# Reading the interface of a minibinder with an EcsC family protein

A lone tryptophan marks the binding site on this target, a bacterial EcsC family protein. Around it lie a loop with exposed backbone and helices bearing both hydrophobic and charged side chains.

Target sequence: MKWSLFKKIRKDGSETAKGAENLNQQSEKNNSERADEIFLEKVNERRQEDPLVGAKIGAKELVGNLINGMKDSKGVHIESLISILGSLAGYACQASLRKEYIENRGLQENQVFVILEGANGSRYYFGDMINKPLAEDQMSVWSLAAGMAHHLGCSQFPDLDDIFKHVTSTVGQDSYGIPRIPEEHKPGDIPYEYVANLWPMFLRTAERYCASPLEWPVMGGMALQEVIQWGKDVLNPQLALSIAMECAIPMAKADIKIKLEV

Starting binder sequence: DRRGYRDEDGGSRYFVGDTIERQLKKIIALLFPDDLEDSDDPEEVREYGRELLPAAQHLAARKNAPDNEFLQSLMKKARKILS

Predicted structure:
């Protein structure tokens, strides 16, 4: 994966050289920033009538940026895109709780998570609070992605309990976070690499549009909905849903070292 | 119809086509769900134009949407409203 091909969403076109010195350069930067501010003010206004409008717009922007960064002459590899979004949506369950309850509200880490430590010193974040946005809430990652698959006619779904049991059985092992995907549908990279490299992009979009950190998993689930629907004719929605959850569940509970953007 | 195919390595490929334009249309629909440009109230039409132009300009500044025909037509519409 050529990670350097993904660009910042907002960094564009604000720097135009003019013969009218630094005053014109500052004026153009201010106009670009003003248009951005007005756009976000409109999103906030719409939140009054559509509380999740920010998550919806963020999901579309996220998918659009991923498609633009991933496309080549053959198009976009859908299994890889689903794996990316599943991995990020899963990790968002942990990150949103950390932001909301630990960072913003001052709770201790052990009040939010059941912390597991493997013999090799690796850490994992389990607990009911993670499982709610991951799989149990009405707007959970699972419920959003499975709802789209159902809408598209899928009547058989992955065995979610089996995925949870498998992930738990791999705690402390090198196999943790390796999704069980048929060889002919193997994504371009493993979920850990996707989260480590792409979380900063996800987070910028989420912080820009979501009303609170608790919407971050919802934005990820809505992005999964978009791609499951778009790819339905080339990747079976039931299989797309399986890939997504095979990636999301282990990444929701992993301790991931996020890579610095350059 | 160029929705997609399986390539020689067995991977599923989705053609990008007009996917970006469809995304932009959906974002605009989320921000402006009503048909305010057809309102009988001239001030509602002008307020719509005042909000539409910056939204279209913001979206057009994204690297994945330069020179998008939908956004250009939207900015032209907004400028006509505000003229």
């Amino acid at each position: 994966m050529k990670w350097s091909l993904f660009k910042k969403i907002r960094k564009d076109g604000s720097e135009t050289a003019k013969g009218a010195e630094n005053l014109n350069q500052q004026s153009e930067k201010n106009n670009s920033e003003r248009a951005d501010e007005i756009f976000l003010e409109k999103v906030n206004e719409r939140r009054q009538e559509d509380p999740l409008v920010g998550a919806k717009i963020g999901a579309k922007e996220l998918v659009g940026n991923l498609i633009n960064g991933m496309k080549d002459s053959k198009g976009v590899h859908i299994e890889s895109l689903i794996s990316i979004l599943g991995s990020l949506a899963g990790y968002a369950c942990q990150a949103s709780l950390r932001k909301e309850y630990i960072e913003n509200r001052g709770l201790q880490e052990n009040q939010v998570f059941v912390i597991l430590e493997g013999a090799n010193g690796s850490r994992y974040y389990f607990g009911d609070m993670i499982n709610k946005p991951l799989a149990e809430d009405q707007m959970s990652v699972w419920s959003l992605a499975a709802g789209m698959a159902h809408h598209l006619g899928c009547s058989q779904f992955p065995d979610l309990d089996d995925i949870f049991k498998h992930v738990t059985s791999t705690v402390g092992q090198d196999s943790y976070g390796i999704p069980r995907i048929p060889e002919e549908h193997k994504p371009g990279d493993i979920p850990y690499e996707y989260v480590a490299n792409l979380w900063p992009m996800f987070l910028r979009t989420a912080e820009r549009y979501c009303a609170s950190p608790l919407e971050w998993p919802v934005m990820g689930g809505m992005a999964l909905q978009e791609v499951i629907q778009w790819g339905k004719d080339v990747l079976n929605p039931q299989l797309a849903l399986s890939i997504a959850m095979e990636c999301a569940i282990p990444m929701a509970k992993a301790d991931i070292k996020i890579k610095l953007e350059v | 119809d160029r929705r997609g195919y399986r390539d020689e390595d067995g991977g599923s490929r989705y053609f990008v086509g007009d996917t970006i334009e469809r995304q932009l249309k959906k974002i605009i629909a989320l921000l402006f769900p009503d048909d305010l440009e057809d309102s009988d109230d001239p001030e509602e039409v002008r307020e719509y134009g005042r909000e539409l132009l910056p939204a279209a300009q913001h979206l057009a500044a994204r690297k994945n949407a330069p020179d998008n025909e939908f956004l250009q037509s939207l900015m032209k519409k907004a400028r006509k409203i505000l003229s």

All complexes here are modelled, so structures and outcomes alike are predictions rather than measurements. Each candidate is built on and compared with the template, the best design so far. Changes are always in the binder.

## The strands and the target loop

What follows from G to R at position 11 with R to Y at position 13? Binder G11 only grazes target H77, E79 and E184, while binder R13 rests against target K74 and H77.

The modelled interface improves, and this candidate becomes the template. R11 hydrogen-bonds to target H77, and Y13 adds target V76 to the old contacts. Fuller coverage of the loop may explain the gain, though neither change is isolated.

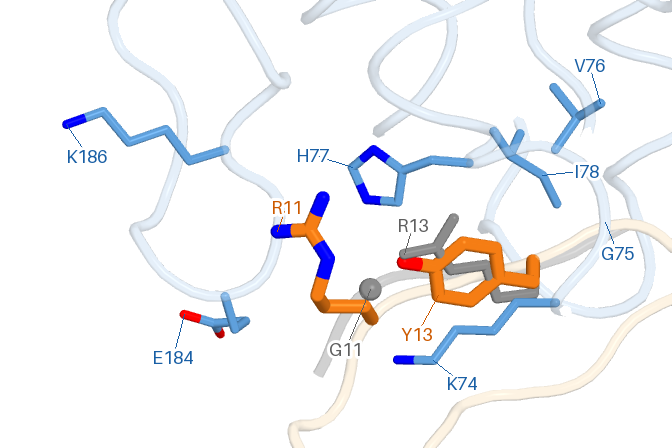
G to R at position 11 and R to Y at position 13 near target K74, V76 and H77, with old side chains gray, new ones orange and target residues blue. The close-ups each come from a single predicted structure, whose polar contacts are dashed; only those that persist from model to model count as bonds in the text.

Binder D7 forms a salt bridge with target K74, and R11 bonds to target H77. How do D to Y at position 7 and R to W at position 11 fare?

The candidate ranks lower. The rings touch the same partners but lose the salt bridge and hydrogen bond, suggesting that bulk cannot replace polar pairing here.

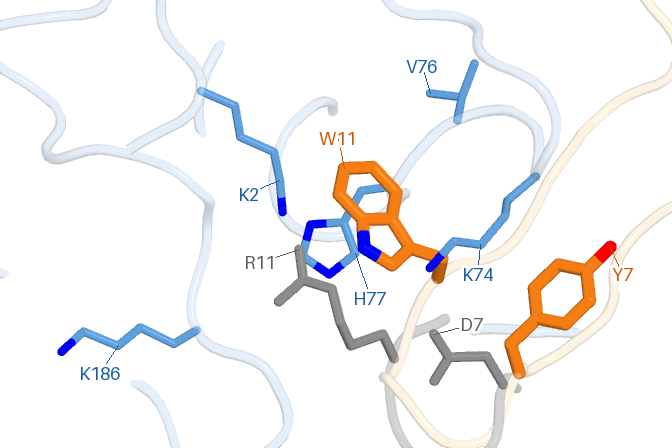
D to Y at position 7 and R to W at position 11 near target K74, V76 and H77.

## The second helix

What does R to P at position 62 do? The arginine forms a salt bridge with target E61 and a hydrogen bond with target Y209.

Computed binding goes down sharply. P62 makes no steady contact, and the binder shifts on the target. Proline probably disturbs the helix as well as removing the polar links.

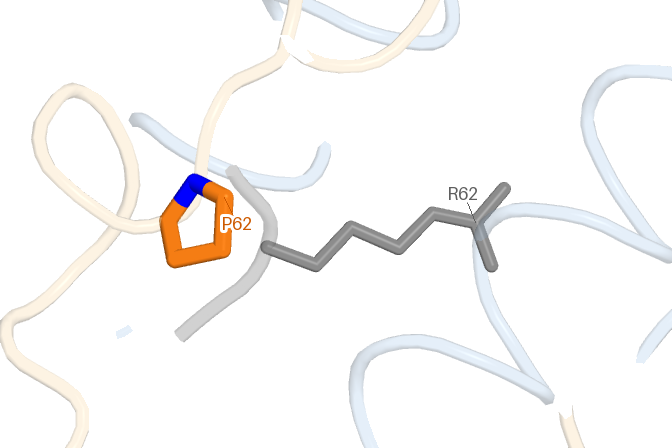
R to P at position 62, with the old binder laid onto the new pose.

Neighboring binder A61 has no steady partner. What comes of A to R at position 61?

The change is predicted to be beneficial and is carried forward. R61 forms a salt bridge with target D36 and a hydrogen bond to the backbone of target S32. The long cationic side chain apparently reaches groups that alanine cannot.

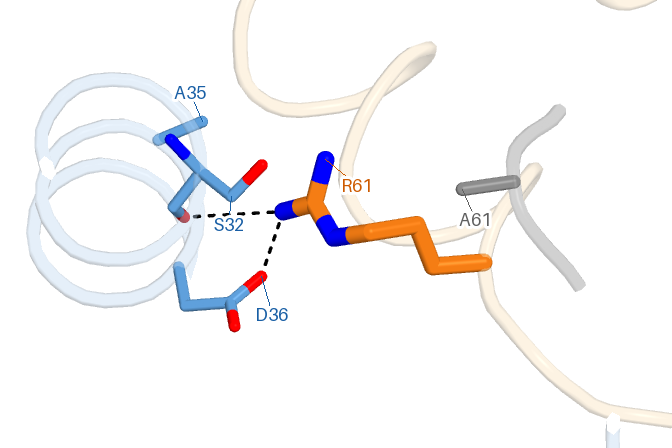
A to R at position 61 near target S32, A35 and D36.

How does K to M at position 63 compare, given that the lysine lies against target I9 and R10?

It is predicted to be neutral, and the template stays. M63 touches target E61 instead, so one contact may simply replace another. Binder Y14 also gains contacts, without evident benefit.

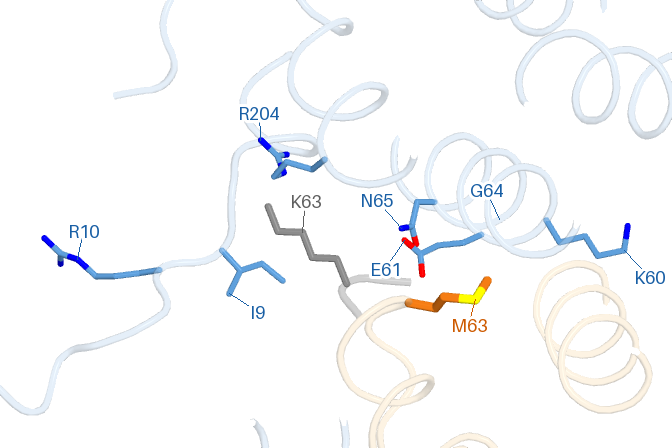
K to M at position 63 near target I9, R10 and E61.

## Across the helices and strands

What if T to E at position 19 and K to E at position 26 accompany K to M at position 63? Binder T19 touches target I67 and W230, K26 sits by the like-charged target K60, and K63 meets target I9 and R10.

Computed binding stays about level, and nothing is carried forward. E19 hydrogen-bonds to target W230, and M63 contacts target E61 and N68. E26 forms a salt bridge with target K60 but approaches target E226, so attraction and repulsion may cancel.

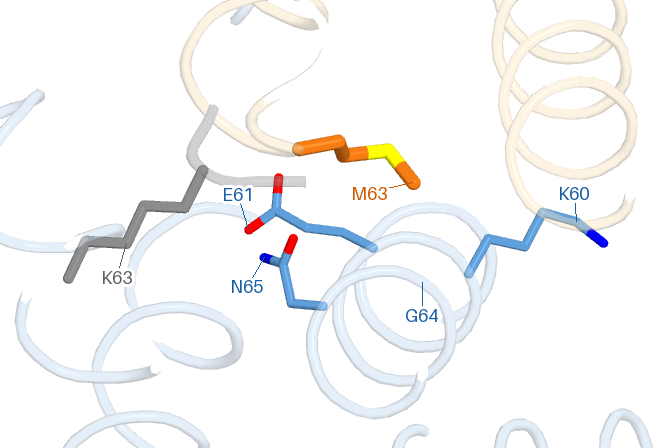
K to M at position 63 near target K60, E61, G64 and N65, with the old binder laid onto the new pose.

Binder Y13 covers target K74, V76 and H77, while P54 sits against target A35 and I38. What follows from Y to L at position 13 with P to R at position 54?

The modelled interface deteriorates greatly. L13 loses target V76, and R54 only brushes target I38. Reduced loop coverage, a long charged residue in a small hydrophobic spot, or both could be responsible.

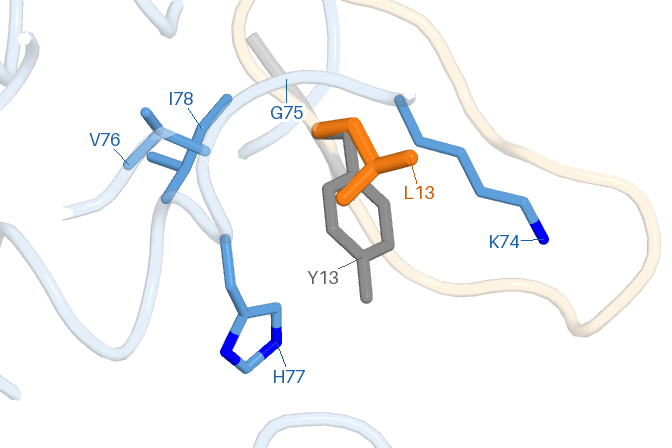
Y to L at position 13 near target K74, V76 and H77.

How do G to L at position 4, K to Y at position 26 and L to D at position 31 fare together? Binder G4 grazes target V234, K26 touches target K60, and L31 nestles among target F39, K42, V43 and I57.

The candidate ranks far lower, and its placement is too uncertain for contacts to be read. Burying a carboxylate in a largely hydrophobic patch is a plausible cause, but the other changes may contribute.

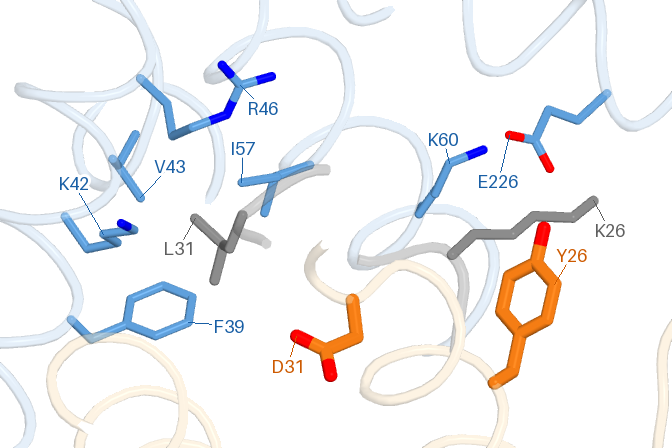
L to D at position 31 and K to Y at position 26, laid onto the template's pose near target F39, V43, I57 and K60.

Binder V16 leans on target I67 and K71. What does V to Y at position 16 do?

It is predicted to be harmful. Y16 keeps the same partners, so its own contacts do not explain the result. The larger ring may nudge the adjoining helix, where binder I20 trades target N68 for G64 and binder Q23 loses its hydrogen bond to target E226.

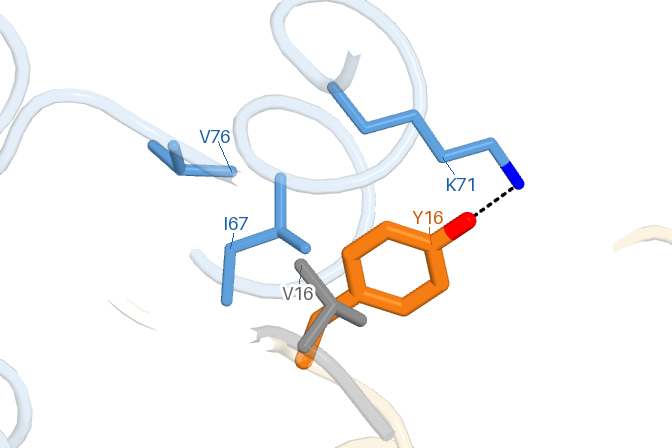
V to Y at position 16 near target I67, K71 and V76.

What comes of S to G at position 12 with K to E at position 26? Binder S12 pairs backbones with target I78, rests against it and hydrogen-bonds to target E79. Binder K26 lies beside target K60.

Computed binding goes down. G12 keeps only the backbone pairing, while binder R6 takes up target E79. E26 again lies between target K60 and E226, attracted by one and repelled by the other. Lost packing at binder Y14, I20 and L30 may matter, but neither change can be blamed alone.

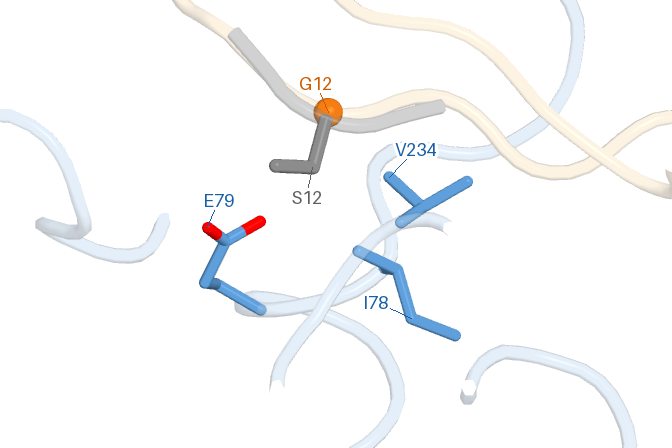
S to G at position 12 near target I78, E79 and V234.

What if S to G at position 12 comes with P to A at position 54 and K to M at position 63? Binder S12 engages target I78 and E79, P54 touches target A35 and I38, and K63 meets target I9 and R10.

This candidate ranks higher and becomes the template. G12 keeps the backbone pairing, A54 retains proline's partners, and M63 meets target E61. Binder Y5, R6 and Y14 gain contacts with target K74, E79 and V76, respectively. Alanine may suit the helix better than proline, but it is never tested alone, so the credit belongs to the combination.

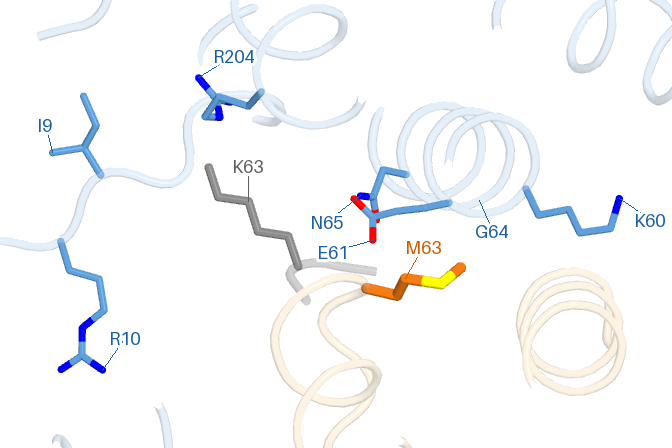
K to M at position 63 near target I9, R10, E61 and N65.

## The first helix and its flanking loops

How do I to S at position 20 and L to P at position 30 fare? Binder I20 touches target G64 and N68. Binder L30 lies against target K56, I57 and K60, and its backbone hydrogen-bonds to target R46.

The pair is predicted to be strongly deleterious. S20 has no steady partner, and P30 merely grazes target R46. Both positions lose their packing, and proline may also distort the helix.

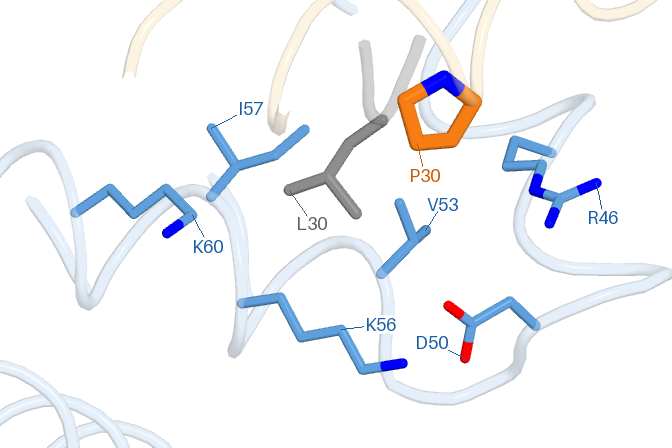
L to P at position 30 near target R46, K56, I57 and K60.

Binder F15 has no steady target contact, and P33 rests on target R46. What follows from F to I at position 15 with P to A at position 33?

The changes are predicted to be harmless but bring no gain, so the template stays. I15 skims target W230, and A33 loses target R46. Binder L31 now touches that arginine, perhaps compensating.

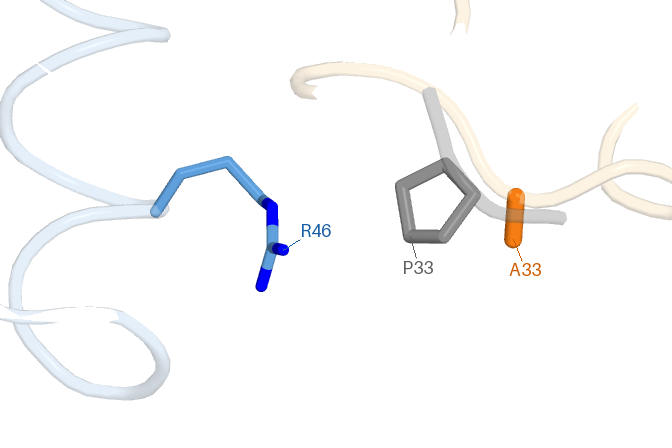
P to A at position 33 near target R46.

What about F to Q at position 15 with L to F at position 30? Binder F15 lacks a steady partner, whereas L30 engages target R46, K56, I57 and K60.

The candidate ranks about level and is not adopted. Q15 brushes target K74, and F30 keeps leucine's partners except target I57. Another large hydrophobic residue seems able to do much the same job.

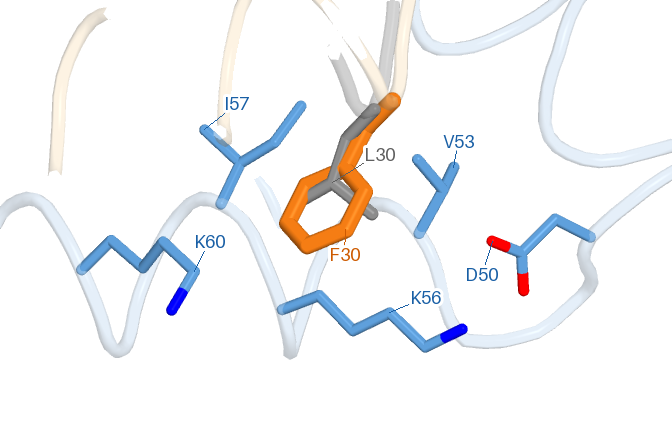
L to F at position 30 near target V53, K56, I57 and K60.

## What the target wants

The best design ranks far higher than the start and has a confidently predicted interface. It carries G to R at position 11, S to G at position 12, R to Y at position 13, P to A at position 54, A to R at position 61 and K to M at position 63.

Its sequence: DRRGYRDEDGRGYYFVGDTIERQLKKIIALLFPDDLEDSDDPEEVREYGRELLAAAQHLARRMNAPDNEFLQSLMKKARKILS

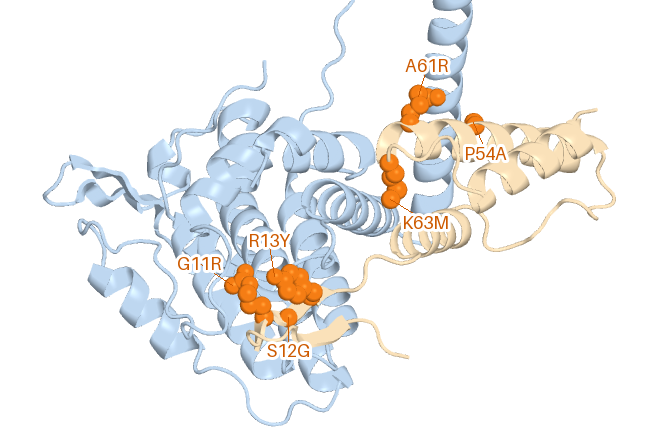
The whole final complex, with the target pale blue, the binder pale orange and side chains that differ from the start as orange spheres.

The predictions favor a binder strand whose positions 12 and 14 pair backbones with target I78 and V76, with binder Y14 against target W230. Around it they favor an acid at position 7 for target K74, arginine at 11 for target H77, tyrosine at 13 and a compact hydrophobic residue at 16.

On the first helix, they favor hydrophobic side chains at positions 20, 30 and 31, the last facing target F39, V43 and I57. On the second, they favor a small residue at 54 and arginines at 61, for target D36, and at 62, although only proline is compared there. Positions 15 and 33 appear tolerant, and methionine at 63 is neutral alone.

The predictions argue against proline at 30 or 62, an acid at 31, arginine at 54, and bulky rings at 7, 11 or 16. Of these warnings, only those for positions 16 and 62 rest on single changes, and the others are inferred from combinations.